Recognizing an exposed sheet with a nanobody

An exposed β-sheet sets a binder a problem of mixed chemistry. Its aromatic and aliphatic side chains offer surface to bury, but charged groups among them need partners or access to water. Such was the site here, on a Flavobacteriales protein annotated as nicotinic acid mononucleotide adenyltransferase.

Target sequence: MRKIVLVLMMLFVGLVYSQEDKKVTYEQKGDLVQATYYYDNGQVEQQGFFKQEKLHGEWKYYNEEGKEIAVGSYNLGKKVGKWTFKNDDSTKEVEYLDGKVINVSEVANSGS

Starting nanobody: EVQLVESGGGLVQAGGSLRLSCVASGITLSSNELAWYRQPPGNERDWVATIFGRITEYADSVKGRFTVSRDNAKNTLYLQMNSLEPEDTATYYCWDAMGDIWGQGTLVTVSS

Modelled complex:
């Protein structure tokens, strides 16, 4: 009877660790795989595509309230084009060419 | 006020390992894109690794040797560096993309 209690305690530790990593779904879309990652509250954390196991296409990032905080594109693991980052205070736009920053602009949001 | 403070640099022999830390205040790491950059002596600052949400990315020169991670409870970004080479010698900086904030840097010297 005492040995059964010890086994159950070890199972609880394993469950706690695995719960934090369970919130992702994958969907095959031709040669792309769409991945959706979720916060513990069920809101989308980030969503985008993989091609050949590399980040590819449009990726979107959200806060826990469901507000979009970043959007941009990858080409086979490298950021390309315009990336937009938002927080309560400002919006930042970053232009990438083949993974390298070539322009940055930032505008303070109106209000507090 | 947003601040990033790097630590963990030092002198290490080639083939060795080192873990860098970047402690953040004034921001919530889980909602931001964070990166490690390095500046070798006499050279420009180079991108090393990025973490955004659950997605990590690495420069080709460090893939398989370096691992970026985050501890949200400690509001800390880590860079685990294994199989270090003399070419990894540099001042390492953490960067918050959203605020465009840099830390002060921590020096890593890899002896041959």
């Amino acid at each position: 009877m005492r040995k059964i209690v010890l086994v159950l305690m070890m199972l609880f530790v394993g469950l706690v660790y695995s719960q934090e990593d369970k919130k992702v779904t994958y969907e095959q879309k031709g040669d792309l795989v769409q991945a959706t990652y979720y916060y513990d509250n069920g809101q989308v954390e980030q969503q985008g595509f993989f091609k050949q196991e590399k980040l590819h296409g449009e990726w979107k990032y959200y806060n826990e309230e469901g507000k979009e905080i970043a959007v941009g594109s990858y080409n086979l693991g490298k950021k390309v084009g315009k990336w937009t980052f938002k927080n309560d205070d400002s919006t930042k736009e970053v232009e990438y060419l083949d993974g390298k920053v070539i322009n940055v602009s930032e505008v303070a949001n109106s209000g507090s | 006020e947003v601040q990033l403070v790097e630590s963990g640099g030092g002198l290490v022999q080639a083939g060795g390992s080192l873990r860098l830390s970047c402690v953040a205040s004034g921001i919530t790491l889980s909602s931001n894109e964070l990166a490690w950059y390095r500046q070798p002596p006499g050279n420009e600052r180079d991108w090393v690794a990025t973490i955004f949400g659950r997605i990590t990315e690495y420069a080709d020169s460090v893939k398989g040797r370096f691992t970026v991670s985050r501890d949200n409870a400690k509001n800390t970004l880590y860079l685990q560096m294994n199989s270090l080479e003399p070419e990894d010698t540099a001042t390492y900086y953490c960067w918050d993309a959203m605020g465009d904030i840099w830390g002060q840097g921590t020096l890593v010297t890899v002896s041959s």

All structures and outcomes were computational predictions, with every effect on binding computed rather than measured by experiment. Numbering runs sequentially along each chain, not by an antibody scheme. Each mutant was made from, and compared with, the best design so far, called the working design.

The mutant E33R/F52Y ranked far lower than the start. Binder E33 in CDR1 had formed a salt bridge with target K79, while F52 in CDR2 had packed against target Y61 and A70. Arginine may have been repelled by the lysine, or the added hydroxyl may have fitted poorly, but no reliable pose emerged to tell.

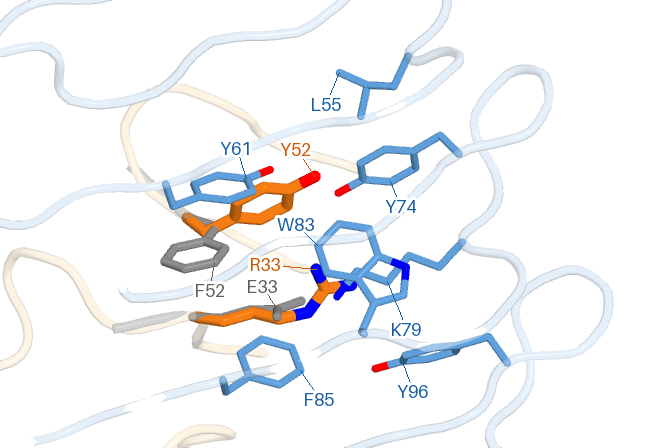
E33R/F52Y overlaid on the earlier pose near target Y61 and K79, with old side chains gray, new ones orange and target residues blue. Here and below, any dashes link polar atoms that lie close in one sampled model; the description keeps to bonds found in a majority of the models.

I55F/A97D brought a large predicted loss. Binder I55 had nestled against target Y37, L55 and W59, and A97 in CDR3 had made a backbone hydrogen bond to target K92. The mutant could not be placed with confidence, leaving added bulk and added charge both suspect.

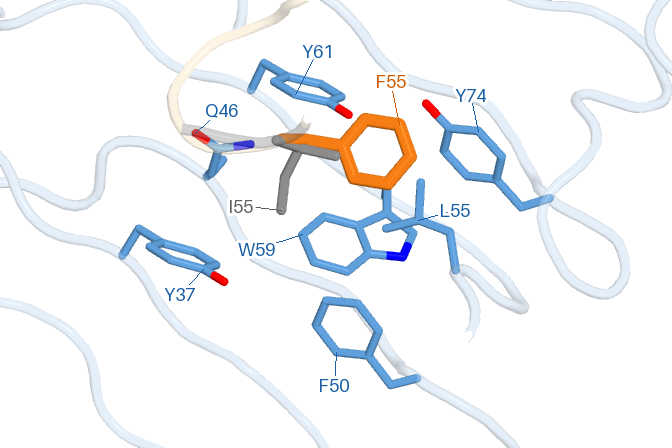
I55F overlaid on the earlier pose near target Y37, L55 and W59.

S31D/E33M/M98S also ranked far lower, with an uncertain pose. Binder S31 had only grazed target I69, but the other swaps removed the acid facing target K79 and the methionine lying on target F85 and K86. No single swap could be blamed.

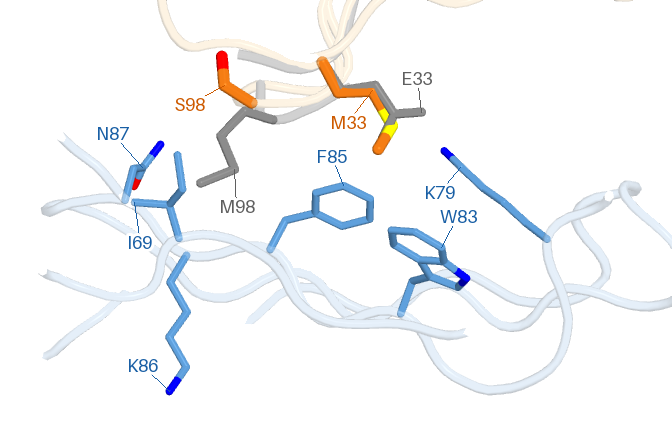
E33M and M98S overlaid on the earlier pose near target K79, F85 and K86.

For F52Y/I55M/A97S, the predicted loss was again large. It altered two of CDR2's hydrophobic contacts with the sheet, plus the residue bonded to target K92. Disturbed packing was plausible, though the model was too unsure to show it.

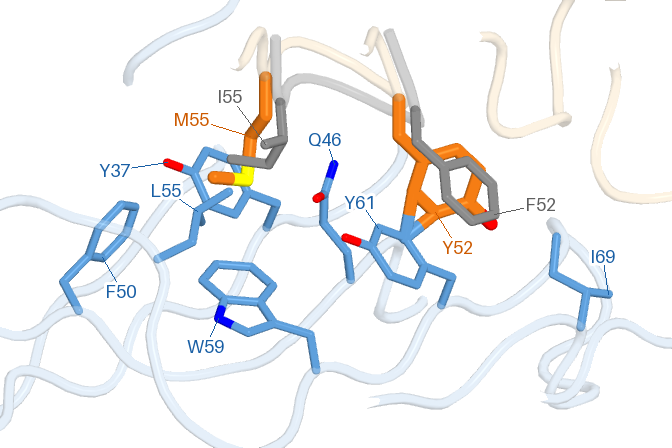
F52Y and I55M near target Y37, W59 and Y61.

S31I/I55L ranked lower and gave no dependable pose. Leucine matches isoleucine in size but branches differently, so shape may have mattered against target Y37, L55 and W59. The new isoleucine at binder position 31 could equally have been responsible.

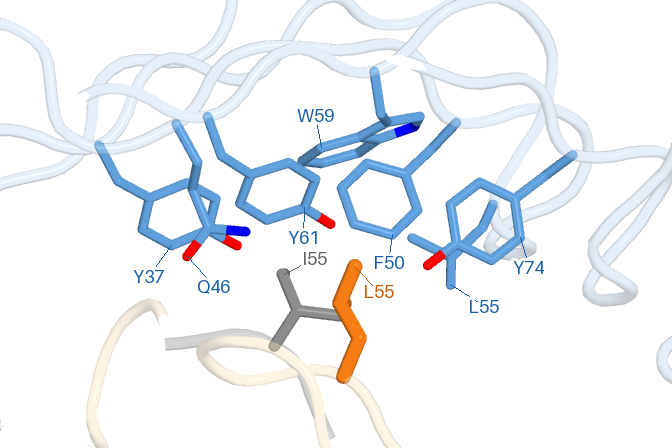
I55L near target Y37, L55 and W59.

S31D alone produced a large predicted gain and became the working design. The aspartate merely brushed target N63 and I69, but binder F52 now packed on I69, and binder E57 gained a salt bridge to target K79. The benefit therefore seemed indirect, perhaps from a better seating of the loops.

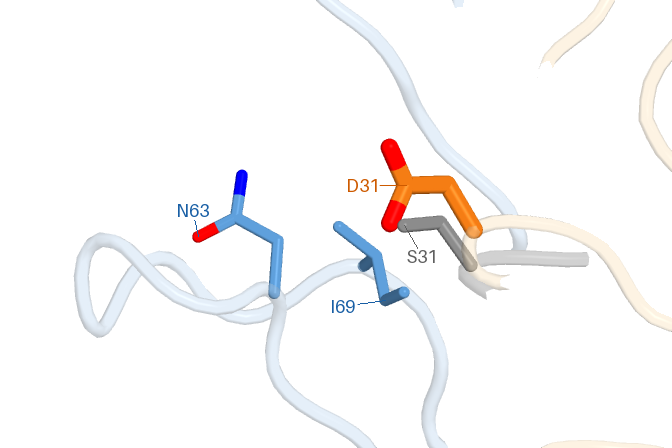
S31D near target N63 and I69.

M98S/G99S ranked far below that design. Binder M98 had stretched along target F85, K86, N87 and S90 through K92, whereas serine scarcely reached F85 and K92. Binder position 99 lost its faint contact with K92, and E57 lost a hydrogen bond to target Y74.

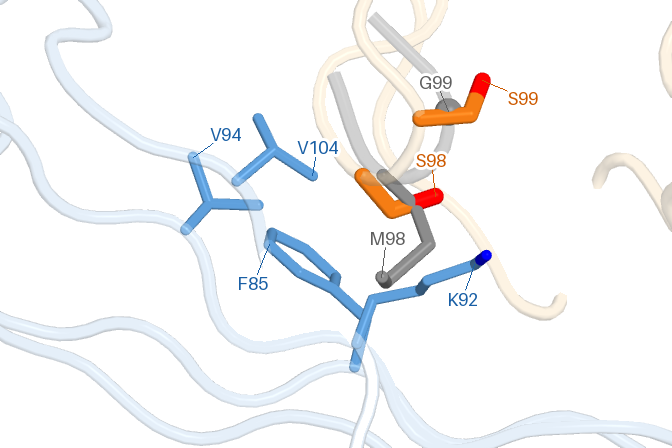
M98S/G99S near target F85 and K92, with the old binder overlaid on the new pose.

L29I/M98S gave a large predicted gain, and both swaps were carried forward. Binder position 29 had no stable target contact before or after. S98 packed on target F85 and made a backbone hydrogen bond to N87, while binder W95 gained packing on target V101, although F52 lost I69 and A97 lost F85. Methionine's broad contact was thus dispensable here, which cast suspicion on G99S in the preceding mutant, unless L29I was compensating.

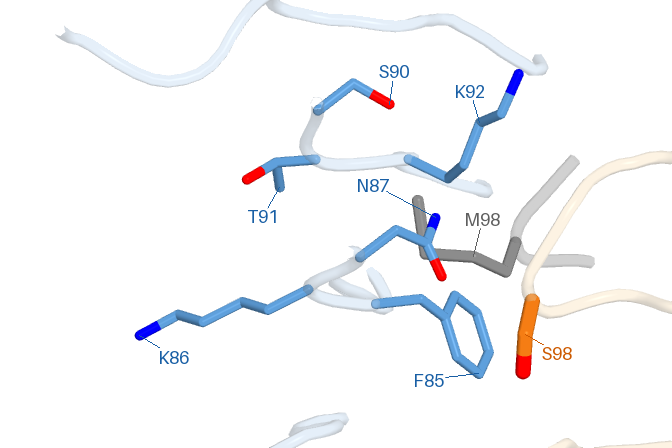
M98S near target F85 and N87.

With S30R/T56L/G99S, the design ranked lower. Binder R30 made a new salt bridge to target E64, L56 stayed clear of the target, and S99 grazed target K92 as glycine had. Despite some new contacts elsewhere, binder S98 lost its hold on target F85 and N87, and W95 left V101, which may have outweighed the ion pair.

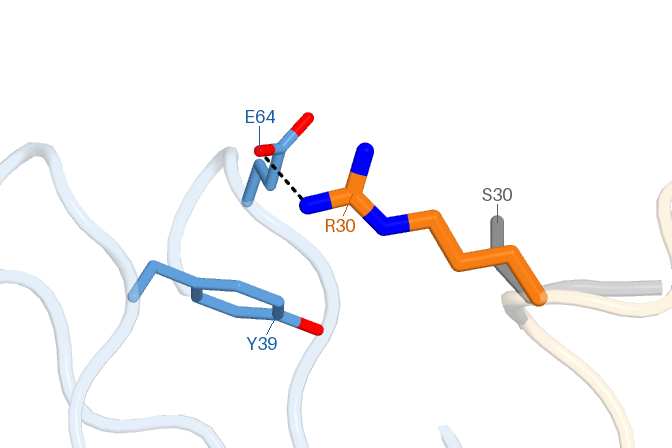
S30R near target Y39 and E64.

S30R/G99S ranked far lower than the working design. The bridge to target E64 formed again, and binder S98 again lost its packing on target F85. This mutant differed from the previous one only in lacking T56L, so leucine apparently softened the loss, for reasons no direct contact explained.

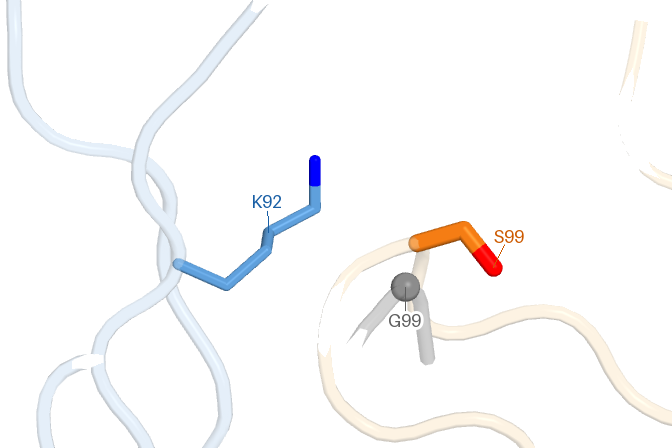
G99S near target K92.

A large predicted loss followed Y58D/D100E. Binder D100 had packed on target V104, but the longer glutamate barely reached V101, and D58 only skimmed target K3. The pose shifted, bringing binder R54 near the like charge of target K22 and separating E57 from target Y74 and W95 from target V94.

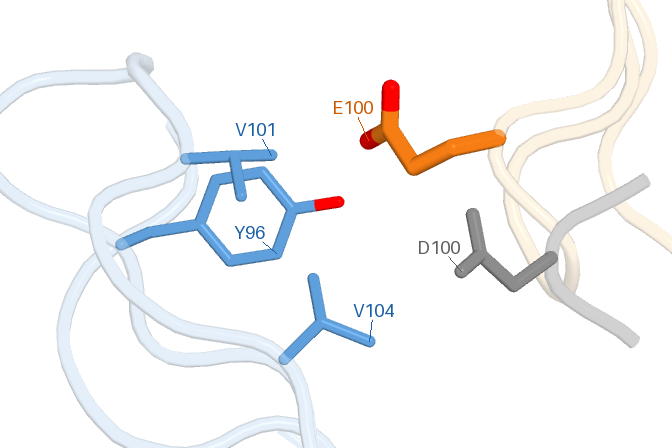
D100E near target V101 and V104.

D31I/A97V/D100S ranked far lower as well. Binder I31 touched the target only lightly, V97 packed on target F85, and S100 traded packing on V104 for a hydrogen bond to K92. Meanwhile binder F52 lost F85, and W95 lost V94 and V101, suggesting that the new contacts were poor substitutes for aromatic packing.

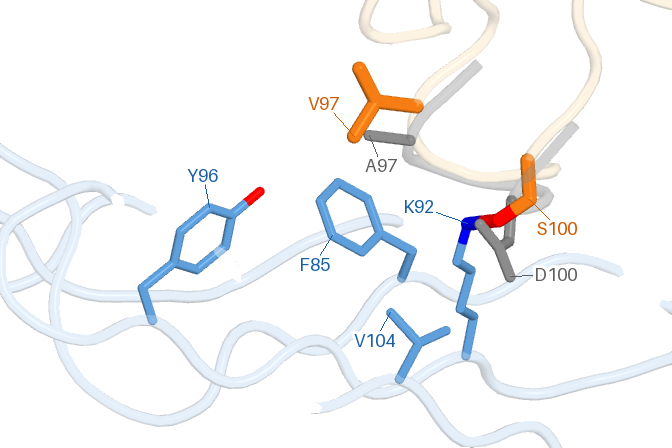
A97V and D100S near target F85, K92 and V104.

D31G by itself caused a large predicted loss. Glycine lightly touched target Y61, I69, A70 and F85, and binder E33 and F52 gained some packing, but E57 lost target Y74 and W95 lost target V94. Aspartate had now outranked both serine and glycine, supporting a role in positioning the binder.

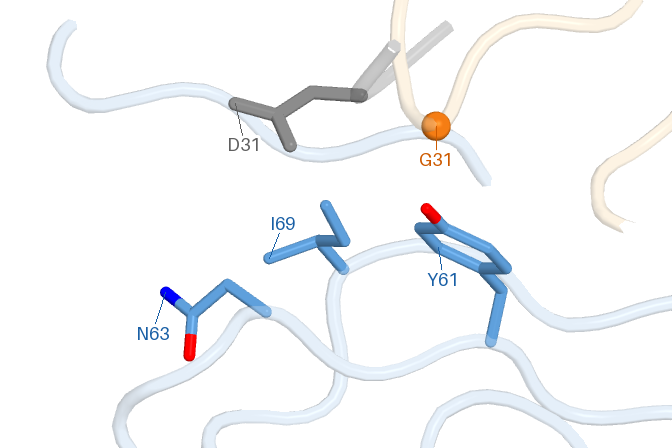
D31G near target Y61, N63 and I69.

N32H/T56L/G99A ranked higher and became the working design. Binder H32 made a glancing contact with target N87 where asparagine had none, L56 remained off the target, and A99 still grazed K92. Binder D31 now packed on target I69. These modest changes did not clearly explain the gain or assign it to one swap, although T56L had looked helpful before.

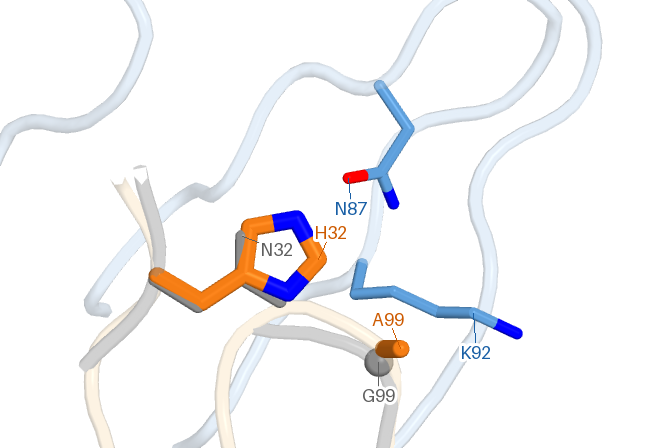
N32H and G99A near target N87 and K92.

The predicted loss for H32S/W95F was large. Binder S32 no longer reached target N87, and F95 kept none of tryptophan's packing on target V94 and V101, perhaps because its ring was too small. Binder R54 also lost packing on target Q46, and E57 parted from Y74.

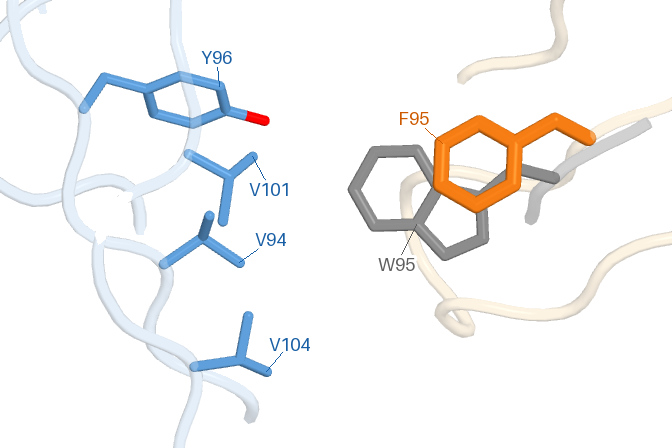
W95F near target V94 and V101.

I55D/W95F ranked far lower, with no trustworthy pose. Besides shrinking the binder's tryptophan, it put a carboxylate where isoleucine had met target Y37, L55 and W59. Burying a charge there would probably be costly, though the two swaps were not separated.

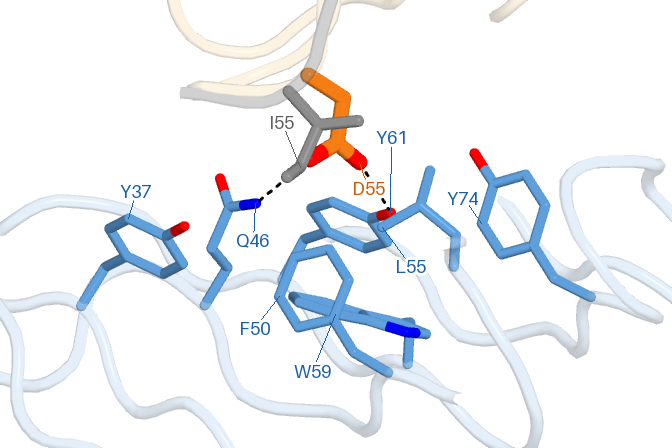
I55D near target Y37, L55 and W59.

The best design overall carried L29I/S31D/N32H/T56L/M98S/G99A. It ranked far higher than the start, with a confidently predicted interface.

Final nanobody: EVQLVESGGGLVQAGGSLRLSCVASGITISDHELAWYRQPPGNERDWVATIFGRILEYADSVKGRFTVSRDNAKNTLYLQMNSLEPEDTATYYCWDASADIWGQGTLVTVSS

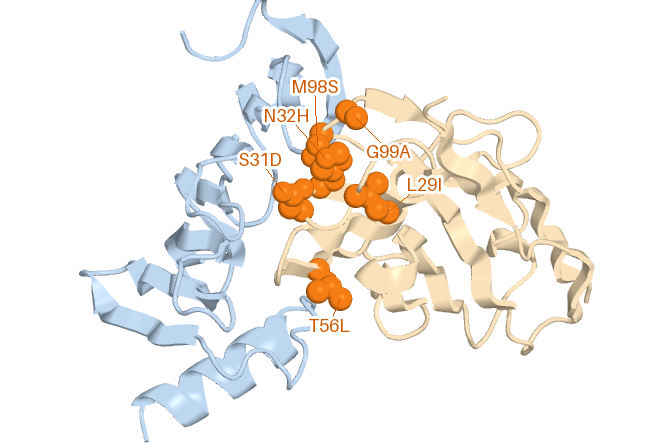
The final complex, with the target pale blue, the binder pale orange and side chains that differ from the start as orange spheres.

The predictions favored a binder that kept its CDR2 core: F52 on target Y61, A70 and F85, and I55 on target Y37, L55 and W59. Binder R54, never swapped, paired with target E45 and hydrogen-bonded to Y38 and Q46. Acids suited the margins, with binder E33 facing target K79 and E57 bonded to target Y74. In CDR3, the favored arrangement placed the large ring of W95 on target V94 and V101, a compact D100 on V104, and S98 against F85 and N87.

The clearest single preference was for aspartate at binder position 31, beside target I69. Leucine at binder position 56 appeared useful without touching the target, while I29, H32 and A99 gained only in company. The predictions argued against glycine at binder position 31 and, less firmly because those swaps came in combinations, against serine at 99 or replacing E33, F52, I55, W95 or D100. They also gave no reward for a new peripheral salt bridge when existing packing was lost alongside it.